# Side-chain changes in a minibinder against a deazaflavin-dependent oxidoreductase

The target was a nitroreductase family deazaflavin-dependent oxidoreductase from a Gammaproteobacteria bacterium.

Target sequence: MHMMISMLTITVTKMKLPEPLFVIINPVMRLVLSSPLHFVASRSLLLMRYRGRRSGIWRTTPLRYVEDGDVFRCFSSRNTQWWRNLEDGAQVTLTVRGKRVDCEAAVVTDQARARALLAAYLEQFPQDAAYHEVSLTPNRQPDPASLERAAANSVVVEARP

Starting minibinder: DDDDDDDDRRQQFKFYLFAIYDVMLDLIKRALKKTSDKKVRKKLEKVAEDLADAIVKIMRAMQ

Structure prediction before any mutation:
């Protein structure tokens, strides 16, 4: 097991991410998140089905989410485009724990609120901190300085049923 | 004009990779609940640590 993980790390480090990898893994994980196995994978991940504002094409993206009452909060890098289709609010369909939920989703525009939500999210999912370029303290809390910089490069989306 | 791009696909891959990681960690946690052998428990904990380290390296390689 130790050698196998080390070999996987070496292989991935030497690879550029080939286009066929995304083609294979993304559909497989969509199937898993929609299946009866959702209780393991989907406690913290959902699929969001949204409509492209320019193309009209329906697309799907996996997102980490935090549930607060009936609200689903999703977190993204600002460098992506998917959330731009929701800036004025849009109807989306979530697959959450294997079930479809129709929601209205919109970008959180209050920067102070978005920063607080990002901080809370990374406290719950510290493994996501590297993706947002946030350092963790020894207590697994987001480092305040790195969090402030990351908040400028992050987007929060709220979806309400 | 695309309503997503290469950055979206990279982010999607990262979240799908996290989904695999979460499933594997949950399986390790379930196995830890079923065993009292300290040597087996230490090996399972080491596997979890090595998995986490691999995920971080993959994430850095994608930046």
């Amino acid at each position: 097991m130790h050698m196998m993980i080390s070999m996987l790390t070496i292989t991935v480090t030497k690879m550029k991410l080939p286009e066929p990898l995304f083609v294979i893994i993304n559909p497989v994980m969509r199937l898993v998140l929609s299946s009866p196995l959702h209780f393991v994978a989907s406690r913290s991940l959902l699929l969001m089905r949204y409509r492209g504002r320019r193309s009209g094409i329906w697309r799907t993206t996996p997102l980490r989410y935090v549930e607060d009452g009936d609200v689903f909060r999703c977190f993204s890098s600002r460098n992506t485009q998917w959330w731009r289709n929701l800036e004025d609010g849009a109807q989306v369909t979530l697959t959450v724990r294997g079930k479809r939920v129709d929601c209205e989703a919109a970008v959180v525009t209050d920067q102070a609120r978005a920063r607080a939500l990002l901080a809370a999210y990374l406290e719950q999912f510290p493994q996501d901190a590297a993706y947002h370029e946030v350092s963790l303290t020894p207590n697994r809390q987001p480092d305040p300085a790195s969090l402030e910089r990351a908040a400028a490069n992050s987007v929060v989306v709220e979806a309400r049923p | 004009d695309d309503d997503d791009d290469d950055d979206d696909r990279r982010q999607q891959f990262k979240f799908y990779l996290f989904a695999i990681y979460d499933v594997m960690l949950d399986l390790i946690k379930r196995a830890l609940k079923k065993t009292s052998d300290k040597k087996v428990r230490k090996k399972l904990e080491k596997v979890a640590e090595d998995l986490a380290d691999a995920i971080v390296k993959i994430m850095r390689a994608m930046q």

All structures were generated by modelling, and the effects on binding were predicted from them, not measured.

## Lys14Leu/Tyr16Leu/Tyr21His

Lys14Leu/Tyr16Leu/Tyr21His, all in the binder's first helix, was predicted to impair binding relative to the starting design, the first incumbent. Lys14 had rested against target Tyr131 and Tyr16 against a patch including target Met29, Leu33 and Pro62, while Tyr21 had no consistent partner. The candidate could not be placed reliably, leaving the cause unresolved.

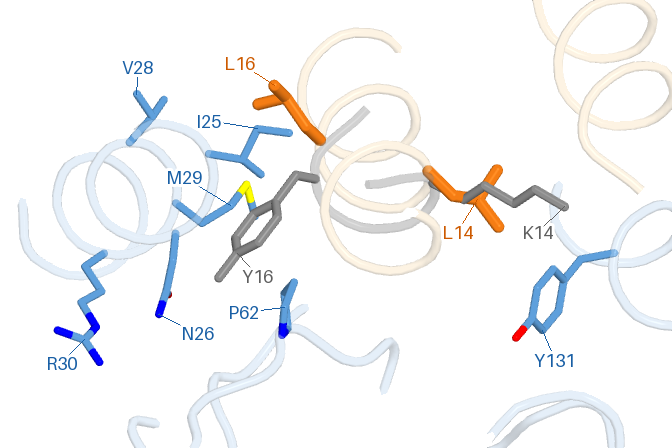
Tyr16Leu and Lys14Leu, with old side chains gray, new ones orange, and target residues including Met29, Pro62 and Tyr131 blue. These views use one predicted model apiece and draw its polar contacts as dashes; a bond that most other predictions lack is treated as absent in the text.

## Lys14Leu/Phe15Asp/Lys57Arg

Predicted affinity was far lower with Lys14Leu/Phe15Asp/Lys57Arg. The binder's Phe15 had nestled among target Leu45, Pro62, Leu63 and Arg64, and Lys57, in the second helix, had met target Thr9. Burying a carboxylate in Phe15's largely nonpolar site was plausibly costly, but that change was not isolated and no dependable complex emerged.

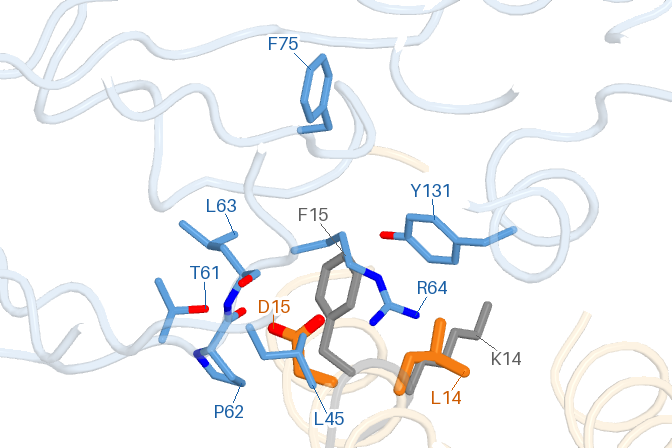
Phe15Asp and Lys14Leu laid onto the incumbent's pose, near target Leu45, Pro62, Arg64 and Tyr131.

## Asp3Ser/Gln11Ser/Phe18Tyr

The Asp3Ser/Gln11Ser/Phe18Tyr candidate was expected to be a much weaker binder. Asp3, in the N-terminal loop, had hydrogen-bonded to target Ser55. In the first helix, Gln11 had bonded to target Ser76, Tyr131 and the Ser77 backbone, whereas Phe18 only grazed the surface. Serine may be too short to replace Gln11, although the new geometry was uncertain.

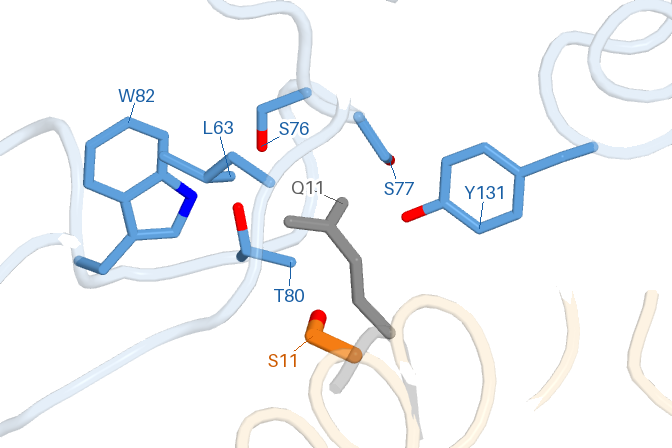
Gln11Ser superimposed on the incumbent's pose, with target Ser76, Ser77 and Tyr131.

## Asp7Ser

Asp7Ser, in the binder's loop, left predicted affinity essentially unchanged and was not kept. Serine preserved contact with target Thr80 and hydrogen-bonded to the neighbouring Asn79 backbone. Elsewhere, binder Asp1 gained a salt bridge to target Arg53 while binder Asp8 and Asp26 lost packing, perhaps an even exchange.

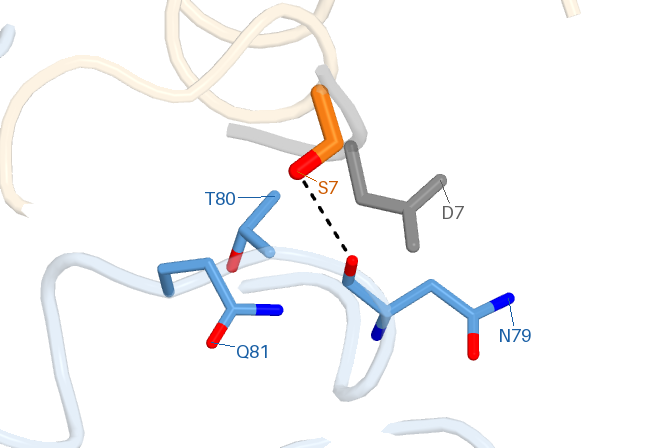
Asp7Ser beside target Asn79, Thr80 and Gln81.

## Asp3Lys/Asp8Glu/Lys14Arg

Asp3Lys/Asp8Glu/Lys14Arg lowered predicted affinity. In the binder's loop, Asp3 had lain against target Arg59, and Asp8 had hydrogen-bonded to the target backbone at Gln81 and Trp82. Lysine might repel the arginine, and the longer glutamate might misalign those bonds, but the model was too uncertain to confirm either.

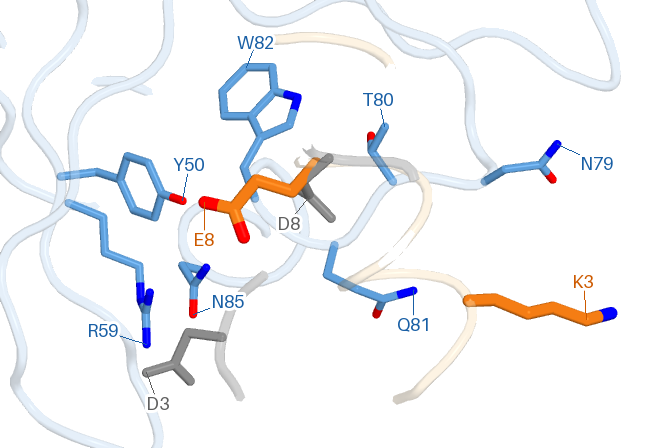
Asp8Glu and Asp3Lys laid onto the incumbent's pose, near target Arg59, Gln81 and Trp82.

## Gln11Trp/Tyr16Ile/Ala54Ser

Gln11Trp/Tyr16Ile/Ala54Ser was predicted to impair binding severely. It replaced well-connected residues of the first helix along with Ala54, at the interface's edge in the second. An indole may fit poorly in glutamine's polar site, though without a trustworthy structure or separate changes, blame could not be assigned.

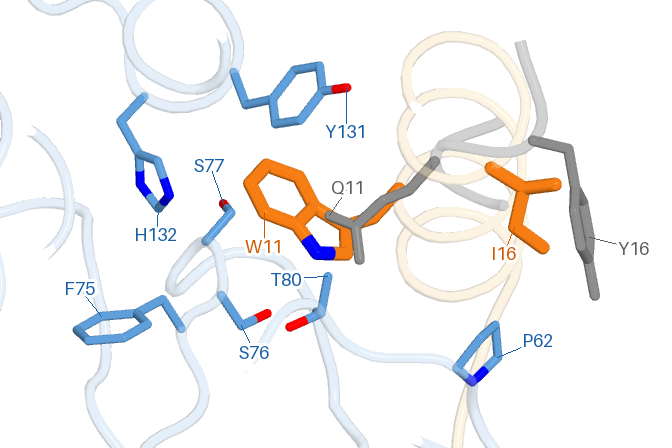
Gln11Trp and Tyr16Ile with target Pro62, Ser76, Thr80 and Tyr131.

## Tyr16Ala

Tyr16Ala alone gave a lower predicted affinity. The binder's tyrosine had spanned target Asn26, Met29, Arg30, Leu33, Leu47 and Pro62. Alanine's placement was unresolved, but a methyl group probably covered too little of this largely hydrophobic patch.

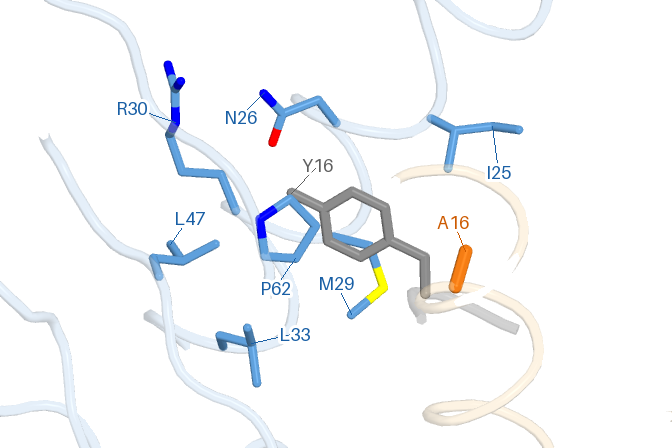
Tyr16Ala facing target Asn26, Met29, Leu33 and Pro62.

## Gln11Met/Lys14Pro/Ala54Glu

A far weaker binder was expected from Gln11Met/Lys14Pro/Ala54Glu. Methionine lacks the amide that had bonded to target Ser76 and Tyr131, proline tends to disrupt a helix, and glutamate added charge where alanine had brushed target Ile5. Any of these could have contributed, and no reliable arrangement was found.

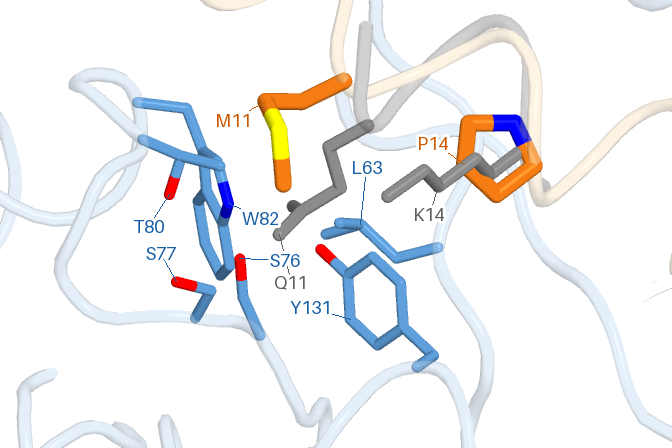
Gln11Met and Lys14Pro near target Ser76, Thr80 and Tyr131.

## Gln11Asn

Gln11Asn was predicted to impair binding. Asparagine keeps the amide but is one methylene shorter. Its contacts could not be established, yet the result suggested that the binder needed glutamine's reach to engage the site around target Ser76 and Tyr131.

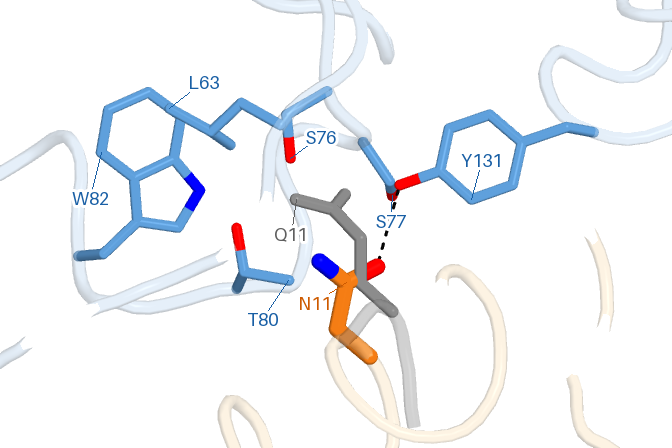
Gln11Asn among target Ser76, Ser77, Thr80 and Tyr131.

## Asp8Ser/Val23Phe/Lys46Tyr

With Asp8Ser/Val23Phe/Lys46Tyr, predicted affinity fell sharply. Val23, in the first helix, had adjoined target Val40 and Ala41, while Lys46, in the second, scarcely reached target His2. Crowding by phenylalanine or loss of Asp8's bonds to the target backbone were possible causes, though the binding mode remained undefined.

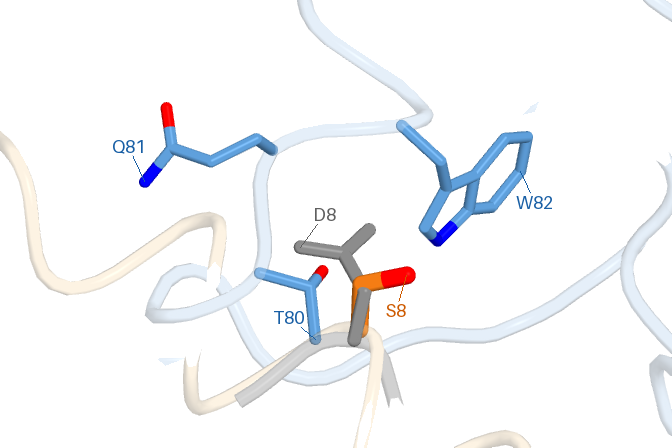
Asp8Ser overlaid on the incumbent's pose, with target Thr80, Gln81 and Trp82.

## Phe13Ile

The Phe13Ile candidate was expected to be a weaker binder. From the first helix, the ring had leaned on target Leu17, Phe22 and Ile25. Isoleucine could not be located with confidence, but hydrophobicity alone apparently did not replace the broad aromatic face.

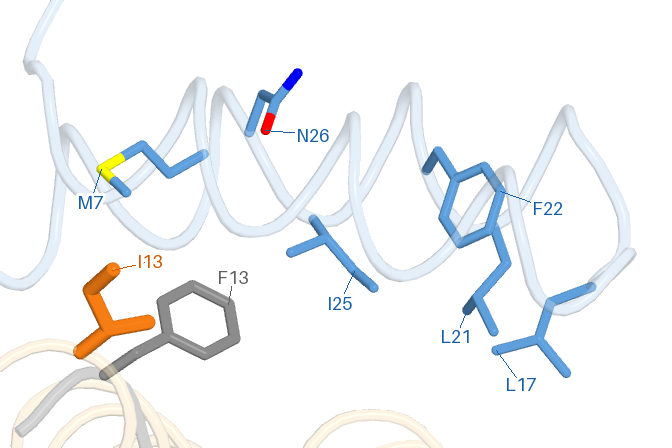
Phe13Ile beside target Leu17, Phe22 and Ile25.

## Asp7Pro

Predicted affinity was lower for Asp7Pro. The binder's aspartate had touched target Asn79 and Thr80, and proline's contacts were uncertain. Since serine had been tolerated, proline's constrained backbone or missing amide hydrogen seemed a likelier cause than the lost charge.

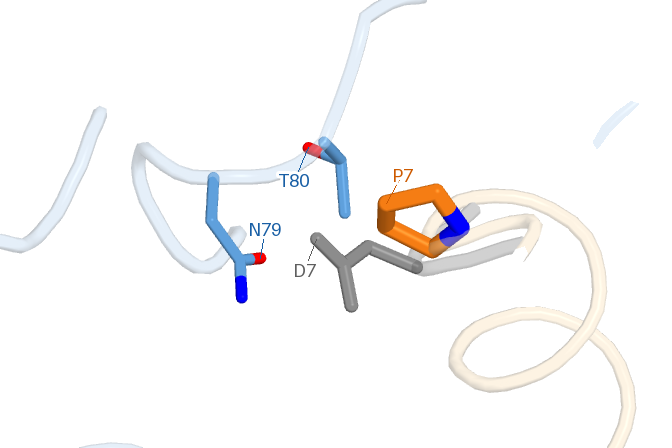
Asp7Pro next to target Asn79 and Thr80.

## Ala52Phe

Ala52Phe was predicted to improve binding greatly, and the candidate replaced the starting design as incumbent. In the second helix, alanine had lacked a lasting partner, whereas phenylalanine reached target Pro126, Gln127, Leu136 and Arg140. The ring probably helped by covering unused surface formed by proline, leucine and the aliphatic stems of polar side chains.

Binder Tyr21 and Asp22 also engaged target Gln127, and binder Glu49 formed a salt bridge with target Arg140. The contact between binder Lys57 and target Thr9 disappeared.

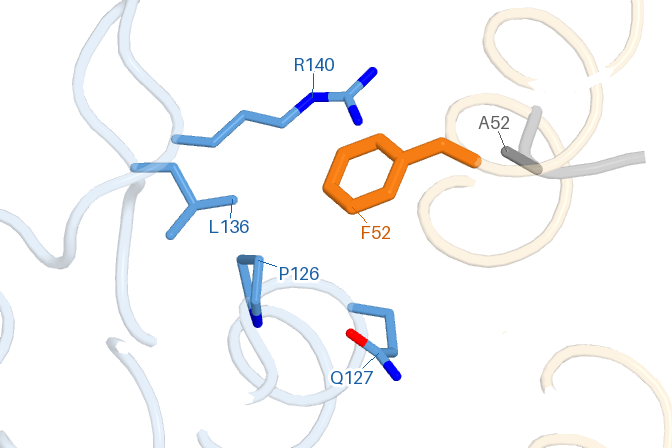
Ala52Phe with target Pro126, Gln127, Leu136 and Arg140.

## Asp7Asn

Asp7Asn made no appreciable difference to the new incumbent's predicted affinity and was not retained. Asparagine stayed against target Asn79 and Thr80 and, like serine, added a hydrogen bond to the Asn79 backbone. Charge at this loop position again appeared dispensable.

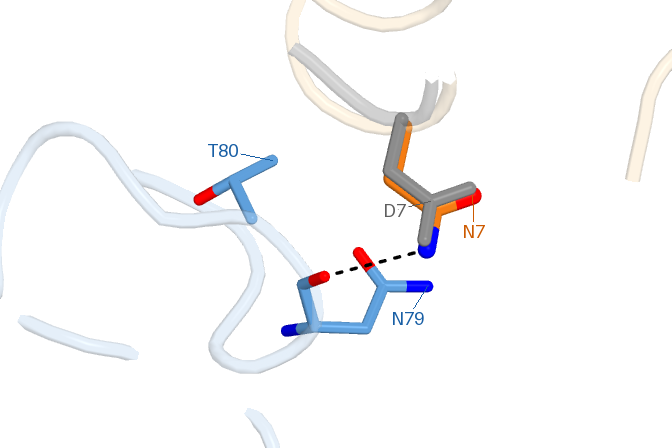
Asp7Asn alongside target Asn79 and Thr80.

## Arg9Asp/Gln12Tyr/Tyr16Val

Predicted affinity was higher with Arg9Asp/Gln12Tyr/Tyr16Val, and these first-helix changes joined Phe52 in the incumbent. Arg9 had been peripheral, and aspartate found no regular partner. Tyr12 gave up glutamine's hydrogen bond to target Asn26 and lay against target Met4, Phe39 and Pro62. Val16 kept target Leu33 and gained Phe39, leaving Asn26, Met29 and Pro62.

The binder also moved, its Asp5 replacing Asp3 at target Gly52 and Ser55. Repacking around target Phe39 may explain why a smaller residue at binder position 16 was now acceptable, but no single change could be credited.

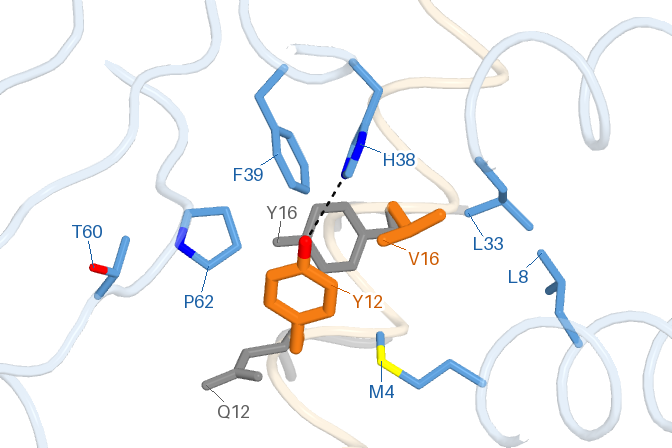
Tyr16Val and Gln12Tyr near target Met4, Leu33, Phe39 and Pro62.

## Asp5Gln/Phe13Trp/Phe52Glu

Asp5Gln/Phe13Trp/Phe52Glu was expected to yield a weaker binder. In a rearranged complex, Gln5 touched target Arg59 but lacked aspartate's hydrogen bonds to target Tyr50, Ser55 and Asn85. Trp13 lost phenylalanine's contacts with target Met4, Met7 and Leu8. Glu52 formed a salt bridge with target Arg140 but left Pro126 and Leu136. The new interactions apparently did not repay the combined losses.

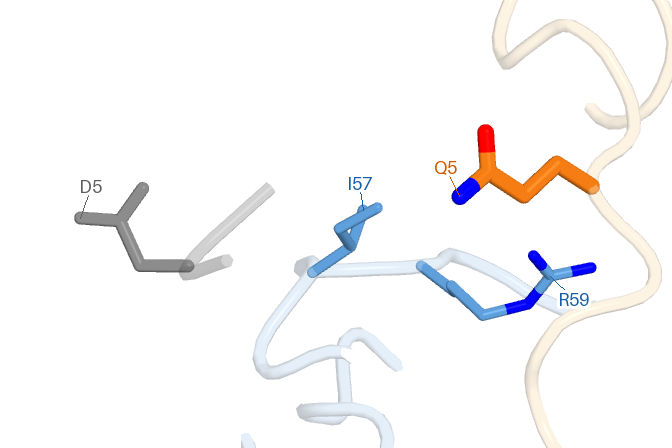
Asp5Gln near target Ile57 and Arg59, with the old binder laid onto the new pose.

## Asp1Asn

Asp1Asn was predicted to be roughly neutral, and the incumbent stood. The binder's terminal aspartate had only skimmed target Arg54, and asparagine held no persistent contact, so little was probably at stake. Binder Phe13 lost touch with target Leu8 without evident cost.

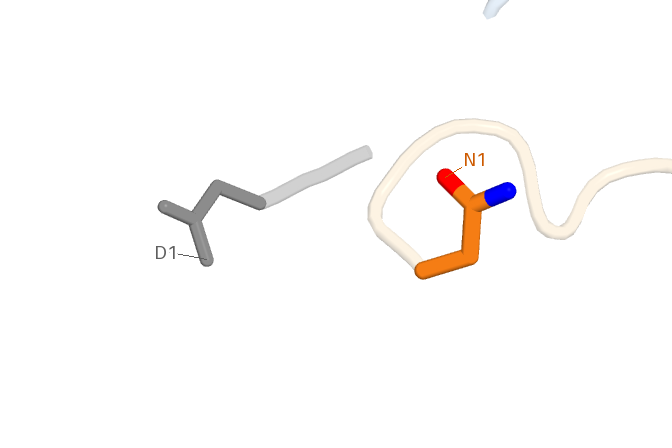
Asp1Asn, with the old binder laid onto the new pose and no target residue close enough to draw.

## Tyr21Arg

Tyr21Arg made predicted affinity much lower. Like tyrosine, the first-helix arginine contacted target Gln127, and it added a hydrogen bond to that backbone and a salt bridge to target Asp128. However, it also approached the positive charge of target Arg64. The binder shifted, losing Gln11's bond to target Tyr131 and some of Asp5's bonds. Repulsion and displacement plausibly outweighed the local gains.

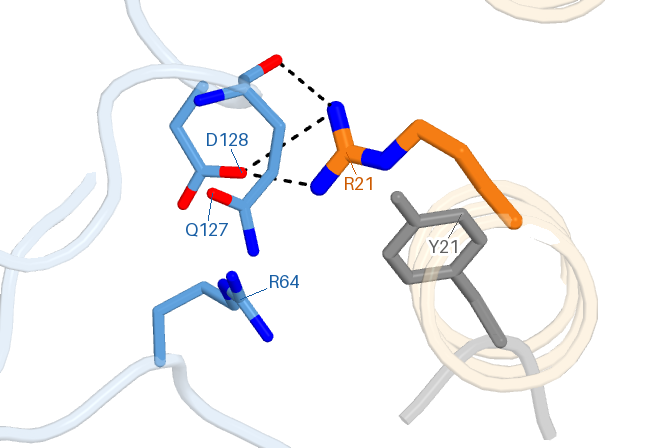
Tyr21Arg among target Arg64, Gln127 and Asp128.

## Ala54Ile

Ala54Ile left predicted affinity about level and was not adopted. Where alanine had been unengaged, isoleucine extended from the second helix to target Met15, Leu17, Leu21 and Ile25. The contacts did not explain why this hydrophobic match brought no benefit.

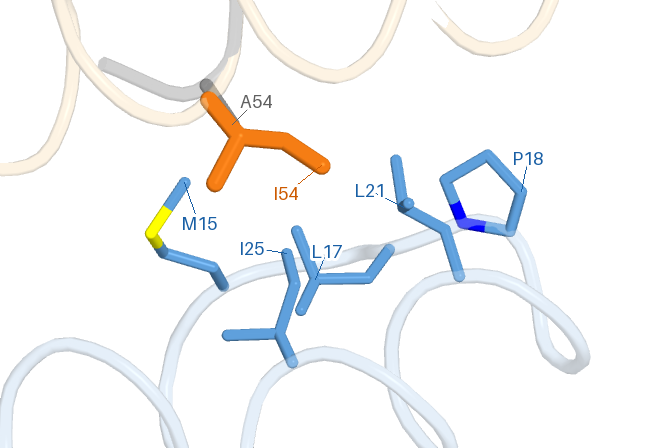
Ala54Ile against target Met15, Leu17, Leu21 and Ile25.

## Arg9Asp/Gln12Tyr/Tyr16Val/Ala52Phe

The best design overall carried Arg9Asp/Gln12Tyr/Tyr16Val/Ala52Phe. Its interface was confidently modelled, and it was expected to be a far stronger binder than the start.

Final sequence: DDDDDDDDDRQYFKFVLFAIYDVMLDLIKRALKKTSDKKVRKKLEKVAEDLFDAIVKIMRAMQ

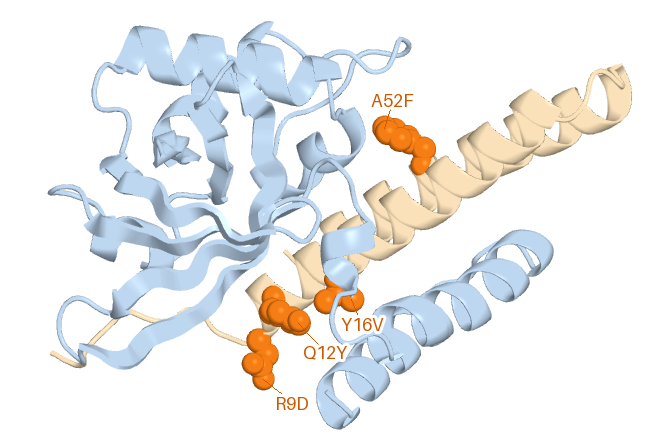
The final complex, with the target pale blue, the binder pale orange and side chains differing from the start as orange spheres.

## What the target wants from a binder

The predictions favored a large hydrophobic side chain, phenylalanine, at binder position 52, facing target Pro126 and Leu136. This was the only gain traced to a single change. Along the first helix they favored a nonpolar face, with Tyr12 and Val16 together at target Phe39, Phe13 at target Met4 and Met7, and Phe15 at target Leu45 and Pro62.

Polar contacts framed that face in the final model. Binder Gln11 bonded to target Tyr131, binder Asp22 and Asp6 paired with target Arg64 and Arg59 respectively, and binder Asp5 held target Ser55. Binder positions 1, 7 and 54 allowed some variation.

The predictions disfavored shortening binder Gln11, and placing proline at 7, isoleucine at 13, alanine at 16 or arginine at 21. Acidic replacements for Phe15 and Phe52 were also suspect, though tried only alongside other changes. Added hydrogen bonds, salt bridges or packing did not by themselves ensure higher predicted affinity.